Engineer: The target is an RNA polymerase sigma factor, a protein that directs bacterial RNA polymerase to promoters. The site spans helices and nearby loops, mixing hydrophobic and charged residues.

Target: MSADNELAERLRAGDATALREAYDRHGAAVLYLAQRVLGNAADAEDVTQVTFVAAWAGRDGFDPQRGTLLAWLLGIARRKAVDRVRAAAREQRATGAAQAQPPAAPAAESPERVVDRLVVADELRRLPEDQRRTLELAFFDDLTHAQIAAVTGLPLGTVKSHLRRGMASLRRRWEVDGATLGSRSAGPSRAL

Starting 63-residue minibinder: MLNYIEDLIRGAKSKEELRAAKEELRERLEGMRGDPDFISPDDASDYIEFFMEFFDVLILILA

Folding the sequences together gives this model.
């Protein structure tokens, strides 16, 4: 049983210490998403707090068959951040449109891609550092195995071993949490 | 690469479409074997199979 699944079950059972643990574990990722959407540190902090309050209030609505606790929290945060953007735009028009400056262009990545990146990064942070680093370079920096070896100073065989072990660990974690990979899905499933 | 694979997975609406998306990824990677900026032919198979495994793991993580 993963620590995140155990945390989610405690949260649903009304264990308030689980909420603080969820904040400690995932608060930085939620804040990052809010910062990318809002561009304002104070608003991002407010959205982060509102997200965990909403998670507590709606804890019975979390379904571990639909995703991880982090993915669920990021879904809440994305909605709260978008609502804040819309509310701020309405307030700007109402109070001073003639003097308003347009905000800076938003980041190029959609909120959905930011969420996916944060979820993948969170899974990688649970790996031993050597495996995590090589997988991060392969996934996020698009380096070939030879390029990873050059950047890290590791022999190519060592890089390949780290990548293989890291990928096996990710697959094993999901096999344990899900009991059987193919038996739970009614939607998209593995290609075989 | 992550963005490309994400788009393939999210664009698939059935088990058959996921299988086709995985085959599309393989074909794209196989096409890169002739690219001098890719990796050596001896290492290309390991690189391609790495991303076949990554596709499967991403389905589990993002589902």

Analyst: All structures and outcomes here come from comparing computed interfaces, not from measurement.

Engineer: Take E6K/R10A/E53M/I61S. Binder E6, R10 and E53 form salt bridges with target R113, D116 and R171, respectively, and binder I61 rests against target E123 and W174. Worth it?

Analyst: Probably not; binding is predicted to fall, so the start remains our reference, the best design so far. The candidate cannot be placed reliably. Lost charge pairing may contribute, but no single substitution can be blamed.

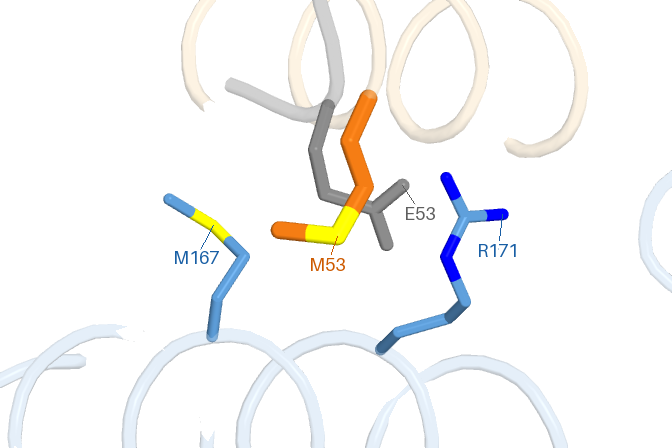
E53M laid onto the earlier pose near target M167 and R171, with the old side chain gray, the new orange and target residues blue. In every panel, a dashed line is a polar contact in that particular model; the text follows the consensus of the predictions, so the two can differ.

Engineer: Binder F51, in helix 3, only grazes target A138. Explain what F51Q does.

Analyst: It greatly enhances predicted binding and becomes the reference. Glutamine makes no steady target contact, and binder E53 loses its packing on target M167 and its bridge to R171, so contacts don't explain the gain. Perhaps a polar residue suits this spot better than a little-used aromatic ring.

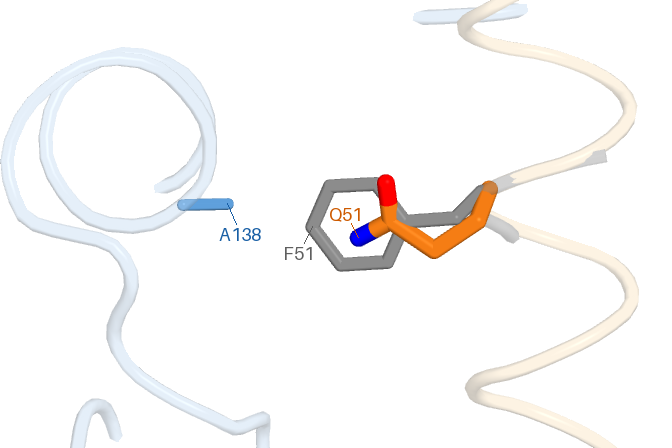
F51Q beside target A138.

Engineer: Binder E53, on the same helix, now just brushes target M167 and R171. What is the net effect of E53L?

Analyst: A large net loss in predicted binding, with no dependable pose. Such light contacts don't account for that, though an acid may suit the nearby arginine better than leucine does.

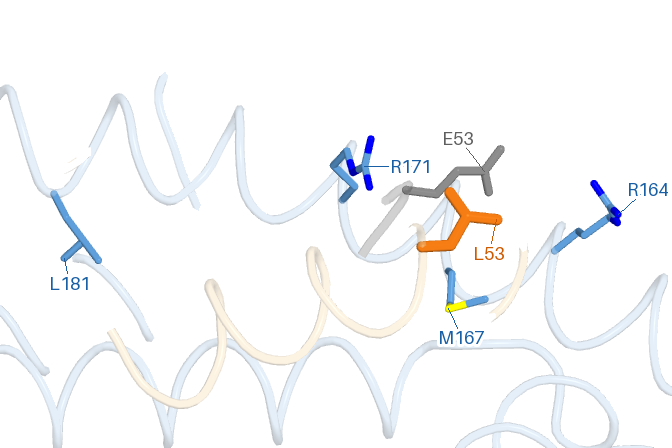
E53L near target R164, M167 and R171.

Engineer: Binder F50, in helix 3, nestles among target L135, A138, F139, H145, L163 and M167. Judge F50W: does binding drop?

Analyst: Yes, it is predicted to drop. Tryptophan keeps those contacts except L135, suggesting that the larger ring fits this mostly hydrophobic pocket less well.

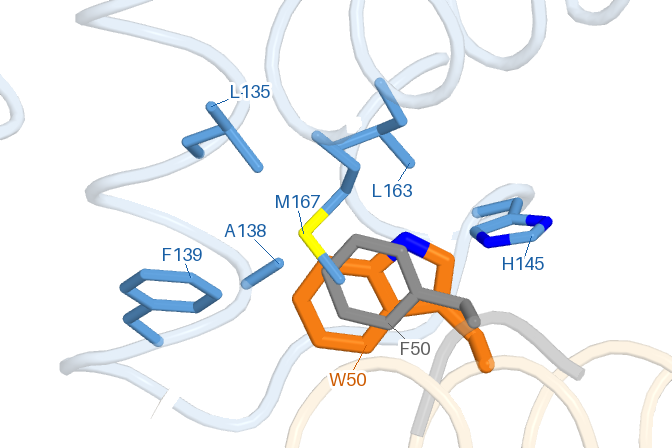
F50W among target L135, A138, F139, H145, L163 and M167.

Engineer: Binder D37 lies in a loop, with no lasting target contact. How would you categorise D37M?

Analyst: Affinity-enhancing in the predictions, so it joins the reference. The pose shifts: binder M37 and F38 lie against target T144, binder I39 moves from there to target A146, and binder D43 hydrogen-bonds to the A146 backbone. Methionine's flexible, nonpolar chain may help seat the loop, outweighing losses such as binder M1's backbone hydrogen bond to target D142.

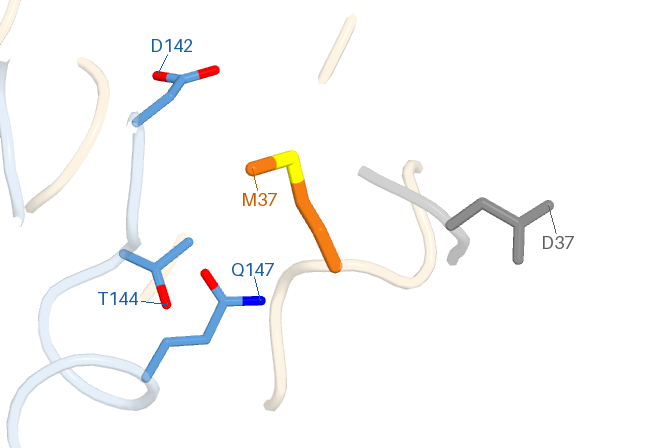
D37M near target D142, T144 and Q147, with the old binder laid onto the new pose.

Engineer: Binder I61, near the end of helix 3, touches target E123 and W174. In what direction, if any, would I61R move binding?

Analyst: Upward, as modelled, and it is carried forward. Arginine keeps the contact with target W174, reaches V119 and forms a salt bridge with E123. Its long stem and charged tip probably suit this mixed surface. Binder V57 and L60 also gain packing on target W174 and R171, respectively.

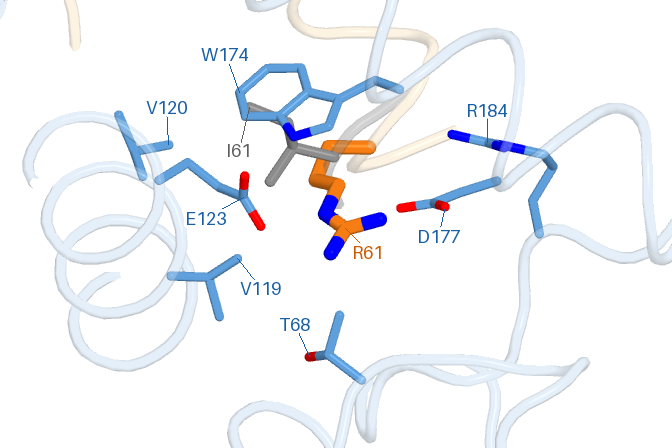
I61R near target V119, E123 and W174.

Engineer: So the reference carries D37M/F51Q/I61R. Next along helix 3, binder L62 leans on target D116. Is L62F worth it?

Analyst: Not for binding; little change is expected, and the reference stands. The ring additionally reaches target V120, but binder L2 and E6 lose contacts with target R117, which may offset that.

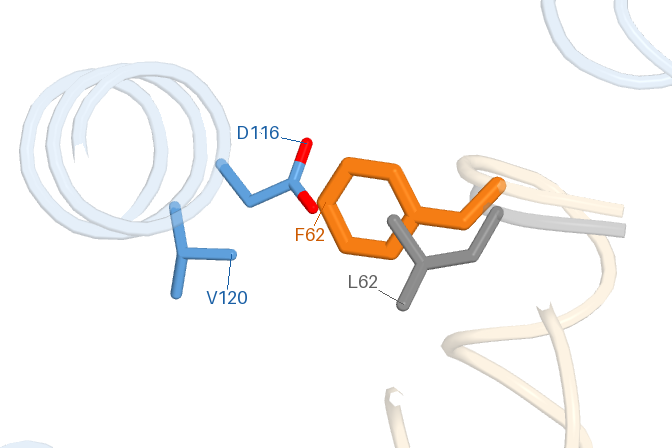
L62F beside target D116 and V120.

Engineer: Back to binder F50, in the pocket around target F139 and M167. Explain what F50S does.

Analyst: It leaves predicted binding about unchanged. Serine touches only target F139, which binder Q51 now also meets. Contacts don't explain why shedding so much packing costs so little.

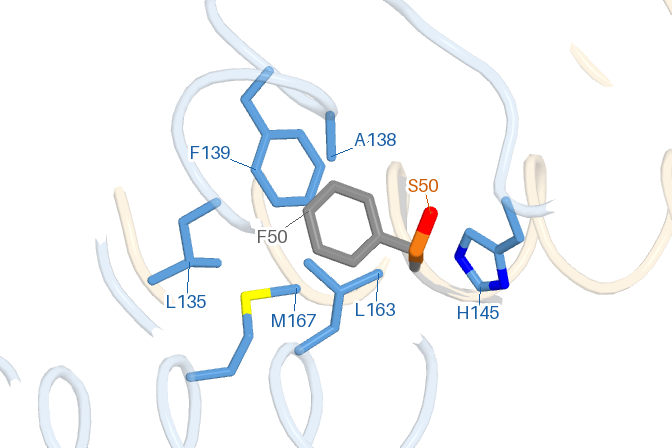
F50S among target L135, A138, F139, H145, L163 and M167.

Engineer: Binder R10, in helix 1, pairs with target D116. What is the net effect of R10K?

Analyst: Essentially none is predicted. Lysine preserves the salt bridge, so it appears an adequate partner for the aspartate.

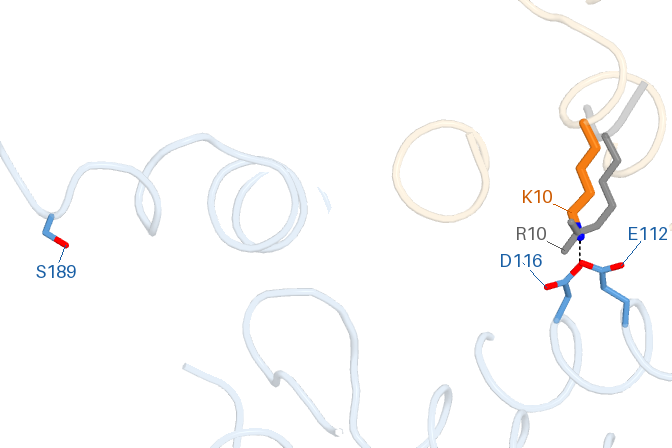
R10K near target E112, D116 and S189.

Engineer: Consider D46L/Y47M/E53W/R61Y, all in helix 3. Binder D46 and R61 bridge to target K160 and E123, binder Y47 hydrogen-bonds to target D142, and binder E53 touches target M167. Does binding drop?

Analyst: Yes, predicted binding drops sharply, and no trustworthy pose emerges. Removing several partners of charged target residues is a plausible cause, but their shares can't be separated.

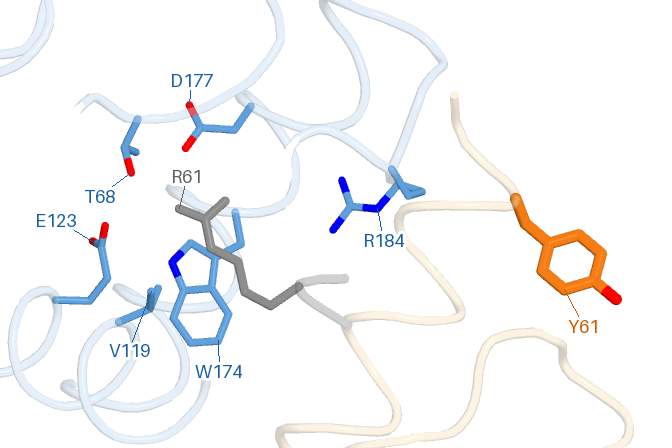
R61Y laid onto the earlier pose near target V119, E123 and W174.

Engineer: Categorise R10N/I39A/F50S/V57I. Binder R10 pairs with target D116, loop residue I39 meets target A146, F50 fills the pocket, and V57 in helix 3 touches target M167, L170, R171 and W174.

Analyst: Roughly affinity-neutral, as computed. Asparagine hydrogen-bonds to target D116, alanine skims A146, serine keeps only F139, and isoleucine loses L170. New contacts from binder D43 to target T144 and binder Q51 to target F139 may compensate.

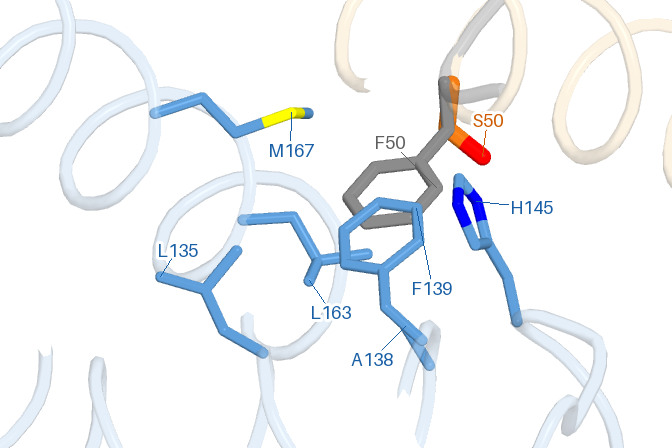
F50S, from the combined candidate, among target L135, F139, H145 and M167.

Engineer: The reference still has its F50 in that pocket. Which way, if any, would F50P move binding?

Analyst: Steeply downward, by prediction. Proline touches only target F139, and binder M37 and D43 lose their holds on target T144 and A146. Serine gives up the same pocket contacts harmlessly, so the likely cause is proline distorting helix 3, as it lacks a backbone hydrogen-bond donor.

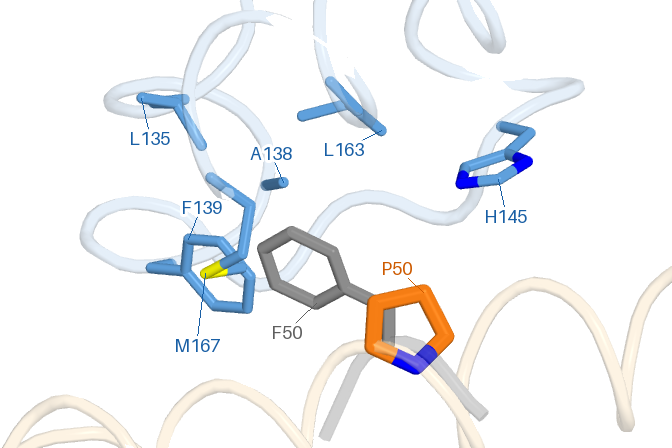
F50P among target L135, A138, F139, H145, L163 and M167.

Engineer: I'm thinking about R10H, at the binder's salt bridge to target D116. Worth it?

Analyst: Not for binding; no real change is expected. Histidine hydrogen-bonds to D116, and binder E53 regains its bridge to target R171. A polar partner for D116 may be enough.

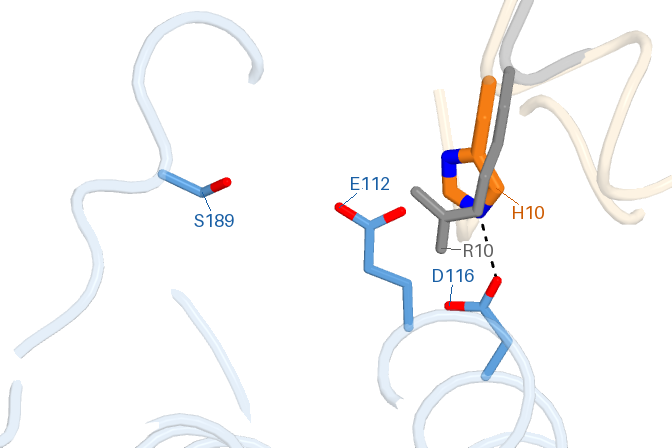
R10H near target E112, D116 and S189.

Engineer: Binder D46, in helix 3, rests on target H145 and pairs with K160. Explain what D46N does.

Analyst: It leaves modelled binding much the same. The similarly shaped but neutral asparagine keeps H145 and loses the salt bridge, suggesting that this charge is dispensable.

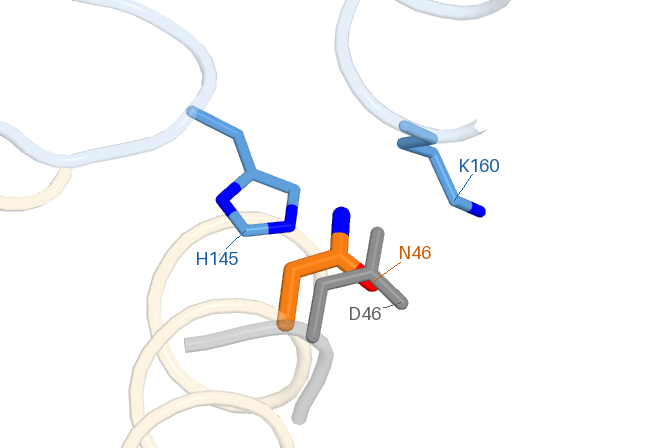
D46N beside target H145 and K160.

Engineer: Now E6L/D42E/Q51E/L62F. Binder E6, in helix 1, bridges to target R113 and R117 but sits near the like-charged D116. In binder helix 3, D42 has no stable contact, Q51 grazes target A138 and D142, and L62 touches target D116. What is the net effect?

Analyst: A net gain in predicted binding, making this the reference. Binder L6 lies against target D116, and binder F62 covers target D116, V119 and V120. Binder E42 makes no steady contact, while E51 sits near target D142, another acid. Binder K15, L18 and L58 gain packing on target L192, R190 and W174, respectively. Less repulsion at D116 and broader packing may outweigh the lost bridges, but no substitution earns individual credit; L62F alone is about neutral.

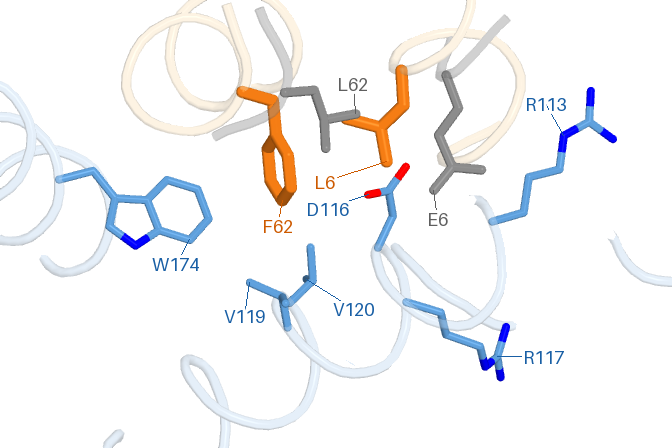
L62F and E6L near target R113, D116, R117, V119 and V120.

Engineer: Which design is best overall?

Analyst: That candidate, which carries E6L/D37M/D42E/F51E/I61R/L62F relative to the start. It has a confidently modelled interface and is predicted to bind far better than the start.

Final sequence: MLNYILDLIRGAKSKEELRAAKEELRERLEGMRGDPMFISPEDASDYIEFEMEFFDVLILRFA

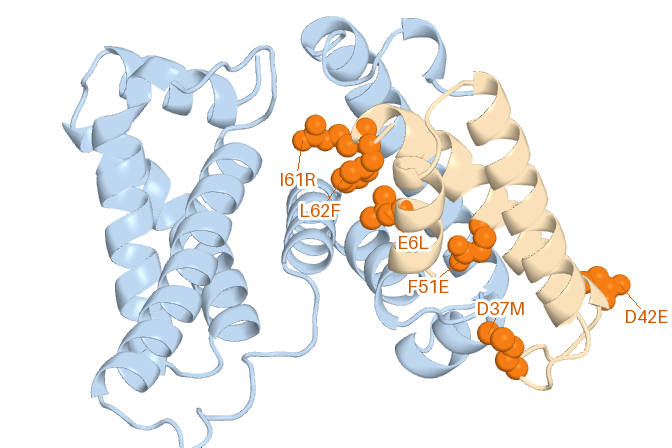
The final complex, with the target pale blue, the binder pale orange and side chains that differ from the start as orange spheres.

Engineer: What does this target want from a binder?

Analyst: The predictions favor a helix 3 that lays hydrophobic F50, F54, V57 and L58 across the target surface formed by F139, M167 and W174, though serine is tolerated at binder position 50. They favor methionine at binder position 37 against target T144, arginine at 61 beside target W174, and a polar residue over phenylalanine at 51. Leucine at 6 and phenylalanine at 62 have support only within a combination. Binder position 10 accepts several polar partners for target D116, and 46 needs no charge.

They disfavor proline or tryptophan at binder position 50, leucine in place of binder E53 near target R171, and stripping several charge-pairing side chains at once.